Scientist: The target is an IreB family regulatory phosphoprotein, with this sequence: MDNSTITFSLDEVREADMKRILLTVYDALKEKGYNPISQLVGYLLSEDPTYITTHNNARSLIRRIDRDELLKAMVRSYLGE

The starting binder is an antibody Fv: VH: QVQLVQSGAEVKKPGSSVKVSCKASGGSISIFVISWVRQAPGQGLEWMGWIDLLISKTNYAQKFQGRVIITADESSNTAYMELNSLKSEDTAVYYCAKELAFVTNVKTREFILVFPIWGQGTMVTVSS VL: DIVLTQTPLSLPVSLGDQASISCRSSQSLLRSGGINNLHWYLQKPGQSPKLLIYKASSRASGVPDRFSGSGSGTDFTLKISRVEAEDLGVYFCSQATFTTPATFGAGTKLELK

Backbone model:
Amino acid sequence: MDNSTITFSLDEVREADMKRILLTVYDALKEKGYNPISQLVGYLLSEDPTYITTHNNARSLIRRIDRDELLKAMVRSYLGE
Amino acid sequence: QVQLVQSGAEVKKPGSSVKVSCKASGGSISIFVISWVRQAPGQGLEWMGWIDLLISKTNYAQKFQGRVIITADESSNTAYMELNSLKSEDTAVYYCAKELAFVTNVKTREFILVFPIWGQGTMVTVSS
Amino acid sequence: DIVLTQTPLSLPVSLGDQASISCRSSQSLLRSGGINNLHWYLQKPGQSPKLLIYKASSRASGVPDRFSGSGSGTDFTLKISRVEAEDLGVYFCSQATFTTPATFGAGTKLELK
Repeated sequence: MDNSTITFSLDEVREADMKRILLTVYDALKEKGYNPISQLVGYLLSEDPTYITTHNNARSLIRRIDRDELLKAMVRSYLGE
Repeated sequence: QVQLVQSGAEVKKPGSSVKVSCKASGGSISIFVISWVRQAPGQGLEWMGWIDLLISKTNYAQKFQGRVIITADESSNTAYMELNSLKSEDTAVYYCAKELAFVTNVKTREFILVFPIWGQGTMVTVSS
Repeated sequence: DIVLTQTPLSLPVSLGDQASISCRSSQSLLRSGGINNLHWYLQKPGQSPKLLIYKASSRASGVPDRFSGSGSGTDFTLKISRVEAEDLGVYFCSQATFTTPATFGAGTKLELK
């Protein structure tokens, strides 16, 4: 334990931050009356940011997520890995 | 390797202000939520407040409300803590820490917060 | 605010001893899914705190398995099965959420006899 910076892997930090962004975007979509799952899927399939409301800065937040990393995380989760 | 690097030690007079910086470096981690925690000499840890850039909010411990201002500059990946109207009892080491939020209930949006990454600390001495 | 009371405040040991540190909370820290909002940090002399245990019993990356955490609700324990010189310092328990101020126990100083 002489290296003071090693407490979580970089992947664990990124994954926790990504999950928090997704929940924030989900809530912004729901507050504006959208179906959040449908809008998120539309964005993921098209890369068209207009699927995501600008409410609560959600459009800017979703762009911070690396789509490749999100899709990998979703596939791992679905497979139970 | 992710690091939080803080500005250097400061010596201040009572009634003045101090502003401590905290820069995230290494890897591609952005500052989303940063807490500030202080430790007076020989004493325990005292949470001062956080800034949460995901929801554009700050939250201050009631003891520091009105005296502390926590800000961040996303372009430089740097957070700041300013403490005004300094008193001798404000002599302490001031730490920044990156928070990680773990969801405990997705439906109710319950989270717990953990501090996995701390800056090296900044000594602020307040004396006449 | 949630008060965390640590005992003992000072714990003198010989190297190789087992050590046990208690943290008691003024309110239950048990959350949904059986998750406890209680975390342990070690602060070695002259250093910033480092995360050891989170969620009462999960070891942070790189933490040796001689450290274990247990407990639920209001009563929590950190155990060190065989104390090494690098384990000396002050141990803090902590809790935090977005809606409650983060709080820390007063600390337990683990020191040589």

Where do they meet?

Colleague: The site is mostly helical, with target V13, A16, I21, L23 and L61 among the charged E12, D17, K19, R20, D27 and R64. A target loop adds I6, T7 and F8. Every structure and effect we discuss is a prediction, and none rests on a binding measurement. Binder residues are marked VH or VL and numbered sequentially along each chain.

Scientist: Each round is compared with the parent, the best design so far. What comes of VH I29M/F32I/R109Q?

Colleague: The modelled interaction gets weaker, so the starting design remains the parent. In CDR-H1, VH M29 keeps target V13 but loses L10, and VH I32 keeps target D17 but loses I21 and R64. In CDR-H3, VH Q109 still lies against target L23, but being neutral it cannot replace arginine's salt bridge to D27. Any of these losses could contribute.

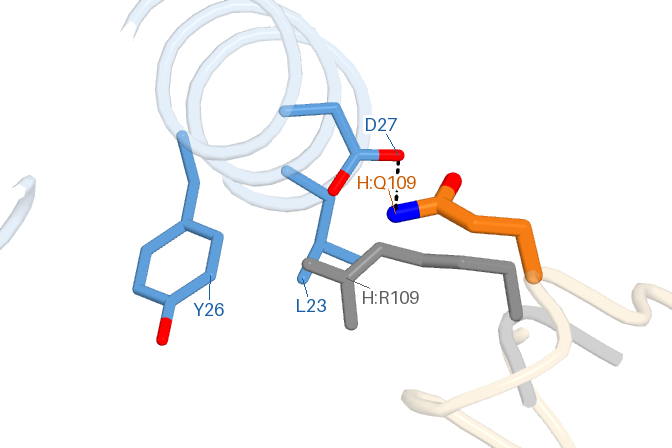
VH R109Q beside target L23, Y26 and D27, with the old side chain gray, the new one orange and target residues blue. Here and below, any dashes link polar atoms that lie close in one sampled model; the discussion ignores those that don't recur across predictions.

Scientist: What about VH K98A/A101S/R109G, all in CDR-H3?

Colleague: The predicted effect is strongly negative. In the parent, VH K98 pairs with target D17, VH R109 pairs with target D27, and VH A101 grazes target A16 and R20. The variant cannot be placed reliably, so its contacts are unknown. Removing positive charges that face acidic residues is a plausible cause.

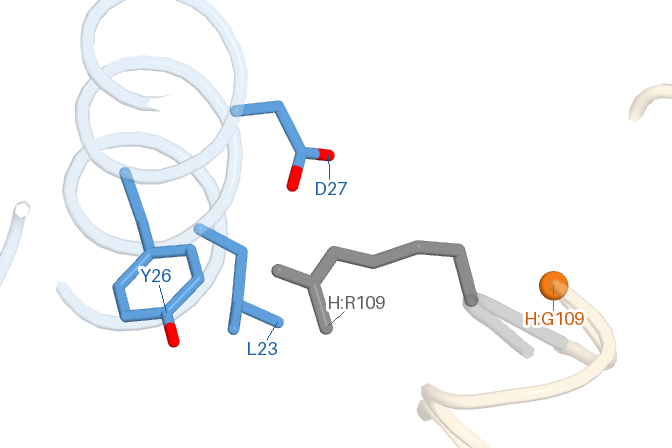
VH R109G, laid onto the parent's pose, with target L23, Y26 and D27.

Scientist: And VH D52F/L100N/I117K?

Colleague: The modelled interaction gets much weaker, again without a dependable pose. VH D52 in CDR-H2 normally forms a salt bridge with target R20, which phenylalanine cannot do. VH L100 sits against target F8, V13 and A16, a nonpolar patch that probably suits asparagine poorly. VH I117 has no consistent target contact in the parent, though its substitution may still matter.

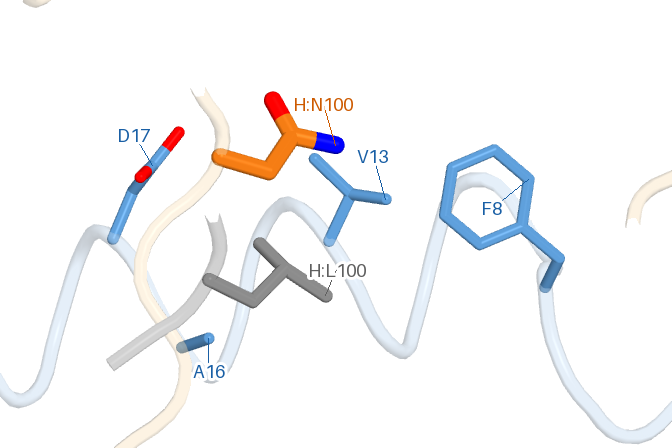
VH L100N with target F8, V13, A16 and D17.

Scientist: How does VH G27T/F32S/V106I fare?

Colleague: The modelled interaction gets stronger, and this becomes the parent. VH T27 brushes target D17, where glycine had no steady contact. VH S32 gives up phenylalanine's packing against target D17, I21 and R64 and only skims R20. VH I106 adds a light touch on target K19 to that on L23. Meanwhile VH I31 gains target I21, and VH I29 loses target V13. Perhaps CDR-H1 settles better without the bulky ring, but no single substitution can take the credit.

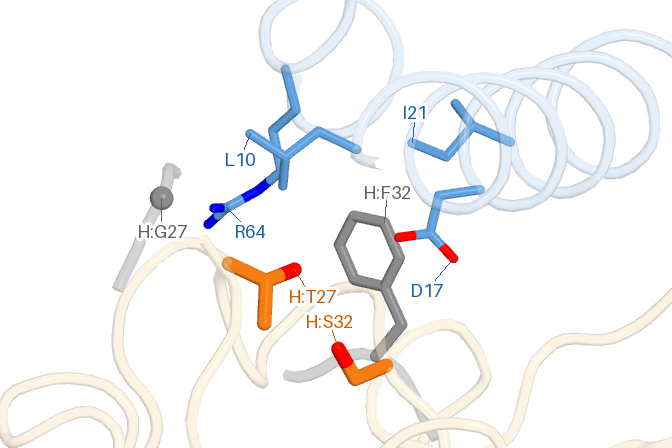
VH F32S and G27T with target L10, D17, I21 and R64.

Scientist: On that parent, what does VH S30R/V114I with VL A96G do?

Colleague: The predicted effect is about neutral, so the parent stays. VH S30 hydrogen-bonds to target R64, whereas arginine packs against it and brings like charges together. VH I114 just reaches target F8, and VL position 96 stays out of contact. Elsewhere, VL K50 gains target N3 and VL S61 gains target F8, so added packing may offset the repulsion.

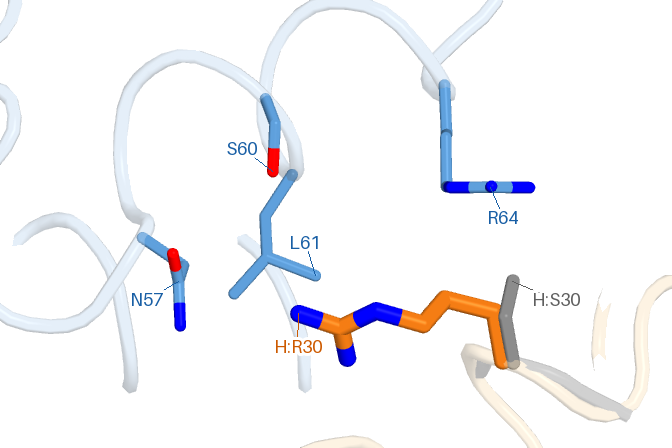
VH S30R with target N57, S60, L61 and R64.

Scientist: What happens with VH R109D alone?

Colleague: The modelled interaction becomes far weaker. The salt bridge to target D27 gives way to neighbouring negative charges, and this position stops packing against target L23. VH I106 picks up L23, but VH V103 loses target K19 and VH F111 loses target R20. The charge reversal seems to disturb the surrounding loop too.

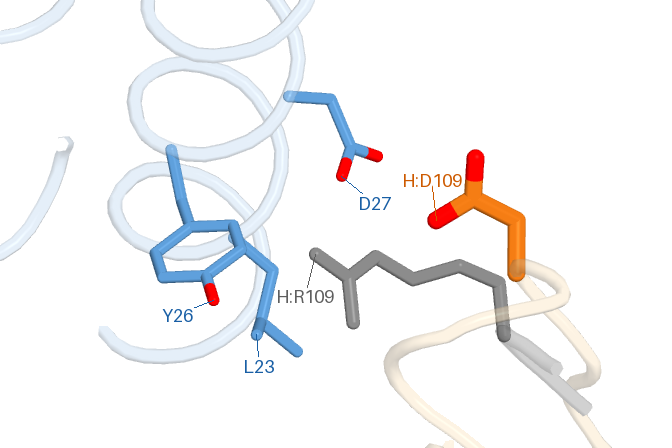
VH R109D with target L23, Y26 and D27.

Scientist: And VL F98L, in CDR-L3?

Colleague: Its predicted effect is negative. Phenylalanine rests against target R20, while leucine makes no lasting contact, and new packing between VL S61 and target F8 does not compensate. In this setting, the ring's reach and flat face probably suit the arginine better.

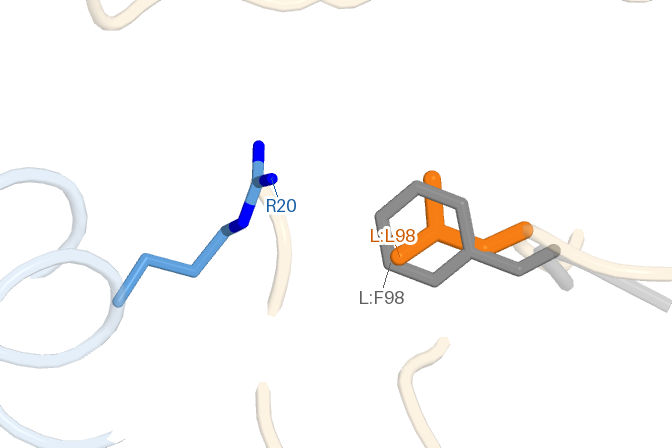
VL F98L with target R20.

Scientist: Where does VH I31P/R109I/I117F lead?

Colleague: To a weaker modelled interaction. VH P31 retains target D17 but loses I21, and proline may also constrain the loop. VH I109 touches target L23 and D27 without a charge to pair with the latter. VH F117 packs more fully against target V13, and VL K50 gains a hydrogen bond to the backbone of target D2, but the losses apparently outweigh these gains.

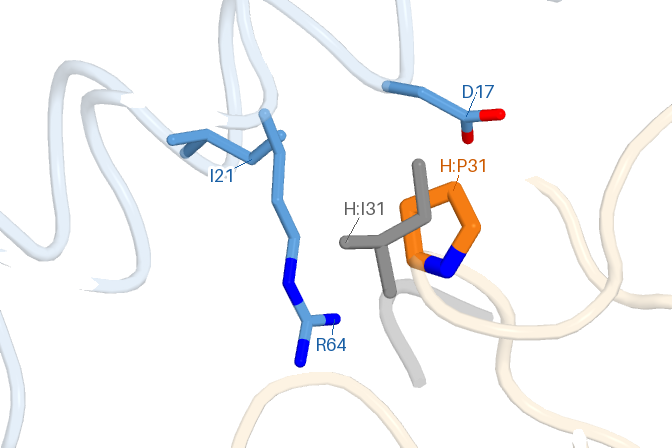
VH I31P with target D17, I21 and R64.

Scientist: What about VH S32T/L100R/R109E?

Colleague: The predicted effect is strongly negative, and no trustworthy pose emerges. Judging from the parent, VH R100 would bring charge to the nonpolar patch around target F8, and VH E109 would set an acid against target D27. VH S32 only skims target R20, and threonine's effect there cannot be separated out.

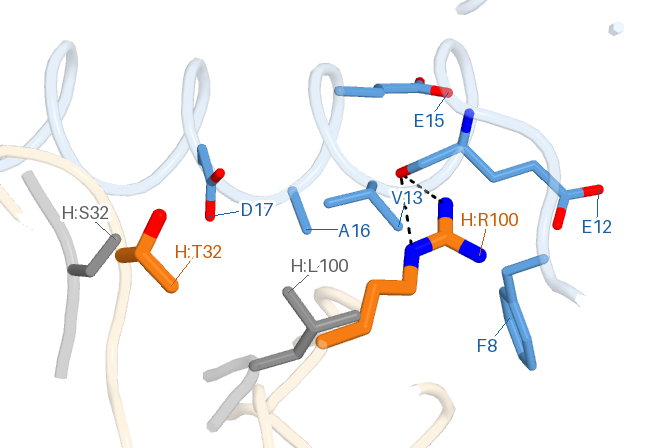
VH L100R and S32T with target F8, E12, V13, A16 and D17.

Scientist: How does VH V33I compare with the parent?

Colleague: The modelled interaction is essentially unchanged, and the substitution is not kept. The extra carbon turns a glancing CDR-H1 contact with target R20 into real packing, which shows that a closer contact need not improve a design.

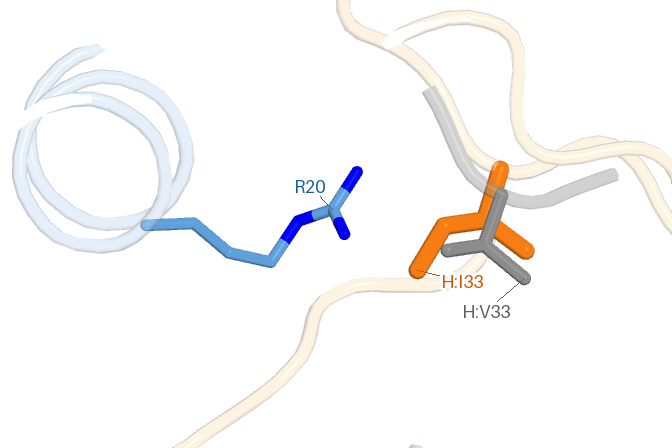
VH V33I with target R20.

Scientist: And VH S30Y/L100R/P116F?

Colleague: The modelled interaction gets much weaker, and the binder shifts. VH Y30 trades the hydrogen bond to target R64 for packing against L61 and R64. VH R100 keeps target V13 and forms a salt bridge with D17, but leaves F8 and A16. VH F116 meets target V13 where proline met F8. Losing the hold on F8 may cost more than the new salt bridge returns.

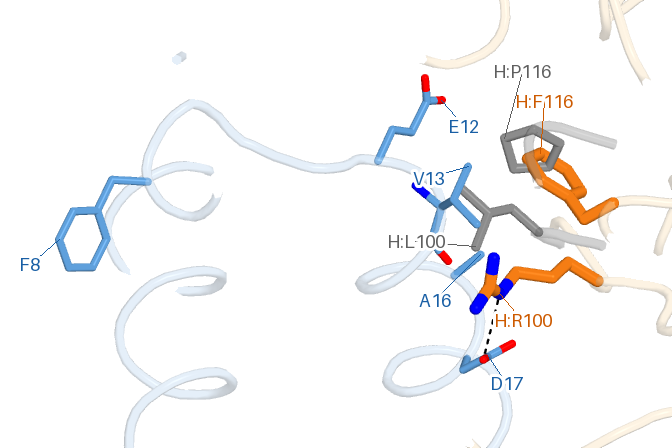
VH L100R and P116F with target F8, V13, A16 and D17.

Scientist: What does the framework substitution VL Y54F do?

Colleague: Its predicted effect is roughly neutral, so tyrosine stays. Removing the hydroxyl removes a hydrogen bond to target E12, while the phenylalanine ring lies against target F8. That bond seems to add little, perhaps because water competes for it.

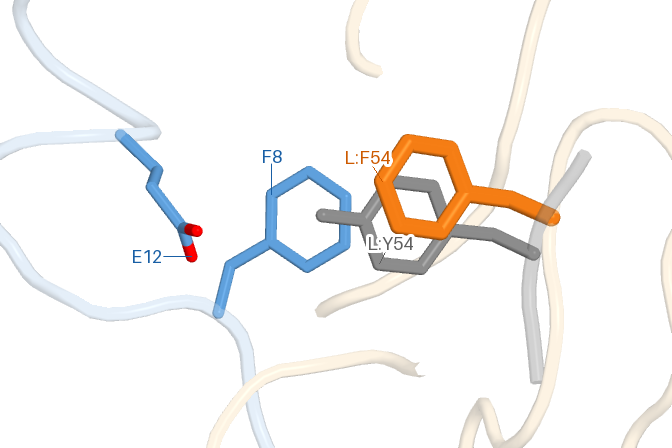
VL Y54F with target F8 and E12.

Scientist: What is the result of VH R109N?

Colleague: The modelled interaction weakens. Asparagine hydrogen-bonds to target D27, but the salt bridge and arginine's packing against L23 are gone. VH I106 gains target L23 and VL K50 gains target N3, without making up the difference. A short neutral side chain appears less harmful here than aspartate, yet still inferior to a long positive one.

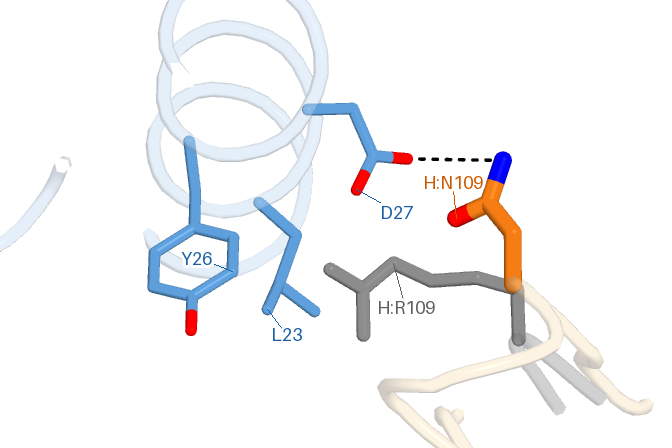
VH R109N with target L23, Y26 and D27.

Scientist: Suppose VH V33I/F111Y is combined with VL F98L?

Colleague: The modelled interaction stays about level, and the parent is retained. VH I33 packs against target R20, VH Y111 keeps R20 but loses target L23, and VL L98 loses R20. Since VL F98L alone is unfavorable, the VH substitutions seem to compensate, possibly by keeping that arginine covered.

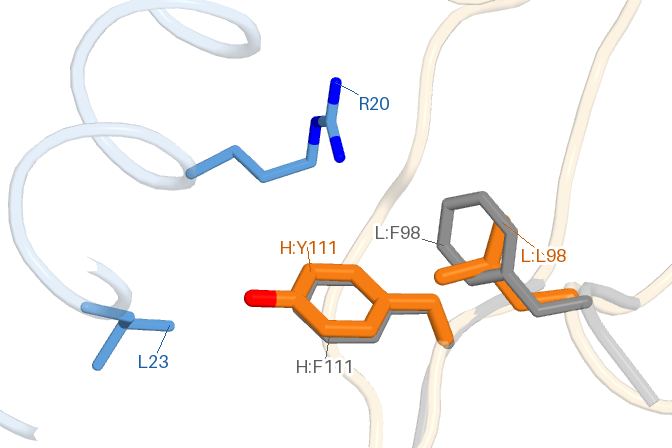
VH F111Y and VL F98L with target R20 and L23.

Scientist: How about VH D52Y?

Colleague: The predicted effect is large and negative. The salt bridge to target R20 becomes a hydrogen bond, and the pose moves. VH L54 leaves R20 for target R64, the VH I31 backbone hydrogen-bonds to R20, and positive VH K98 ends up near R20 as well. Both aspartate's charge and its small size probably matter.

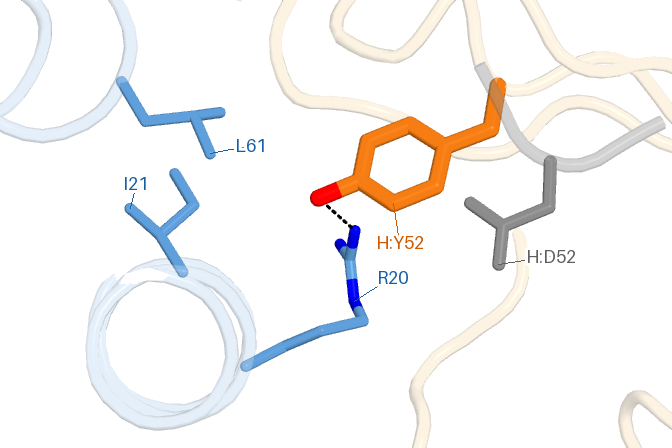
VH D52Y with target R20, I21 and L61.

Scientist: What follows from VH P116D?

Colleague: The predicted effect is positive, making this the new parent. Aspartate keeps proline's contact with target F8 and adds a hydrogen bond to T7, while VH V114 also comes against F8. VH K98 loses its salt bridge to target D17, so a better fit between CDR-H3 and the target loop apparently outweighs that pairing.

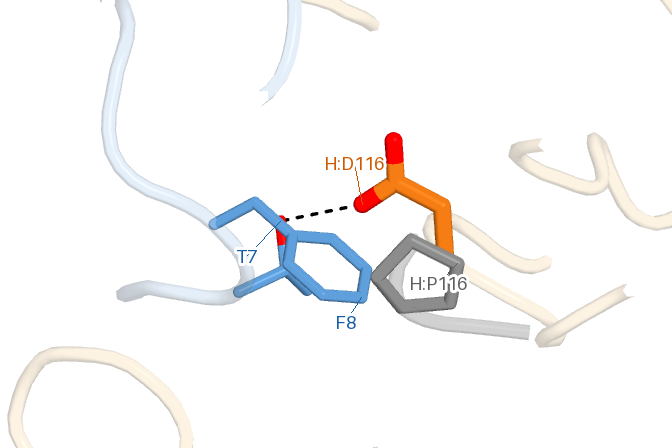
VH P116D with target T7 and F8.

Scientist: And VH L54M/R109K with VL A60H?

Colleague: The modelled interaction gets weaker. VH M54 adds target I21 to leucine's contacts with R20, T24 and L61. VH K109 preserves the salt bridge to target D27 but loses L23, and VL H60 in CDR-L2 loses alanine's contact with target T7. Either loss could matter, though this round isolates none of the substitutions.

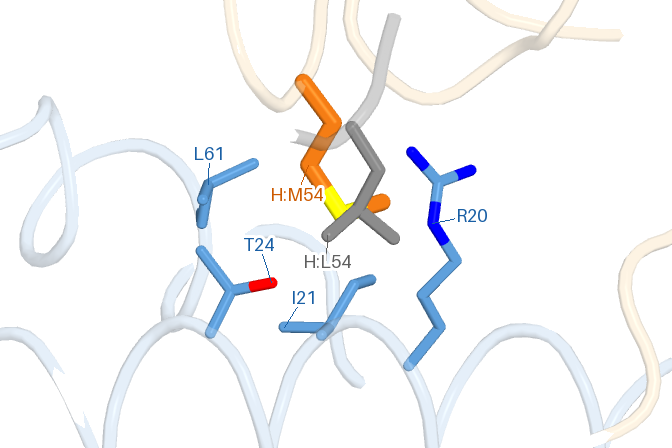
VH L54M with target R20, I21, T24 and L61.

Scientist: Which design comes out best overall?

Colleague: The one carrying VH G27T/F32S/V106I/P116D, with VL unchanged. Its modelled interaction is far stronger than the starting design's, and its interface is predicted with confidence. Its sequence is: VH: QVQLVQSGAEVKKPGSSVKVSCKASGTSISISVISWVRQAPGQGLEWMGWIDLLISKTNYAQKFQGRVIITADESSNTAYMELNSLKSEDTAVYYCAKELAFVTNIKTREFILVFDIWGQGTMVTVSS VL: DIVLTQTPLSLPVSLGDQASISCRSSQSLLRSGGINNLHWYLQKPGQSPKLLIYKASSRASGVPDRFSGSGSGTDFTLKISRVEAEDLGVYFCSQATFTTPATFGAGTKLELK

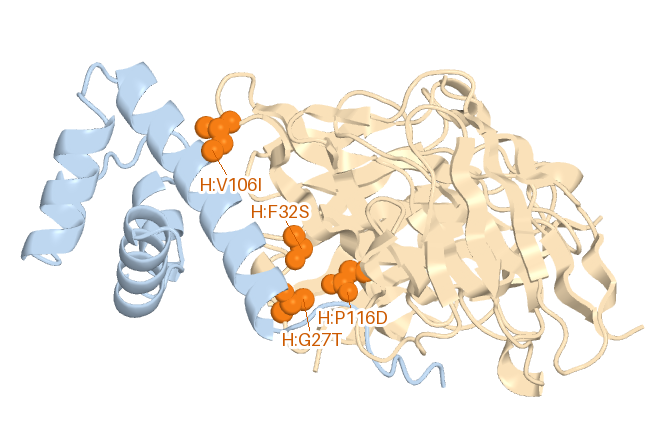
The whole final complex, with the target pale blue, the binder pale orange and side chains that differ from the start as orange spheres.

Scientist: So what does this target want from a binder?

Colleague: The predictions most clearly favor matched charges: a small acid at VH 52 for target R20, and arginine at VH 109, which pairs with target D27 while lying along L23. They also favor packing around target R20, supplied by VH L54, VH F111 and VL F98.

Target F8, V13 and A16 appear to want a nonpolar partner such as VH L100, although that position only changes alongside others. At target T7 and F8, the predictions prefer aspartate to proline at VH 116, with VL A60 and S61 also meeting T7. VH T27, S32 and I106 are favored as a set.

The predictions argue against an acidic or neutral residue at VH 109, an aromatic one at VH 52, a polar or charged one at VH 100, and removing the VL F98 ring without compensation.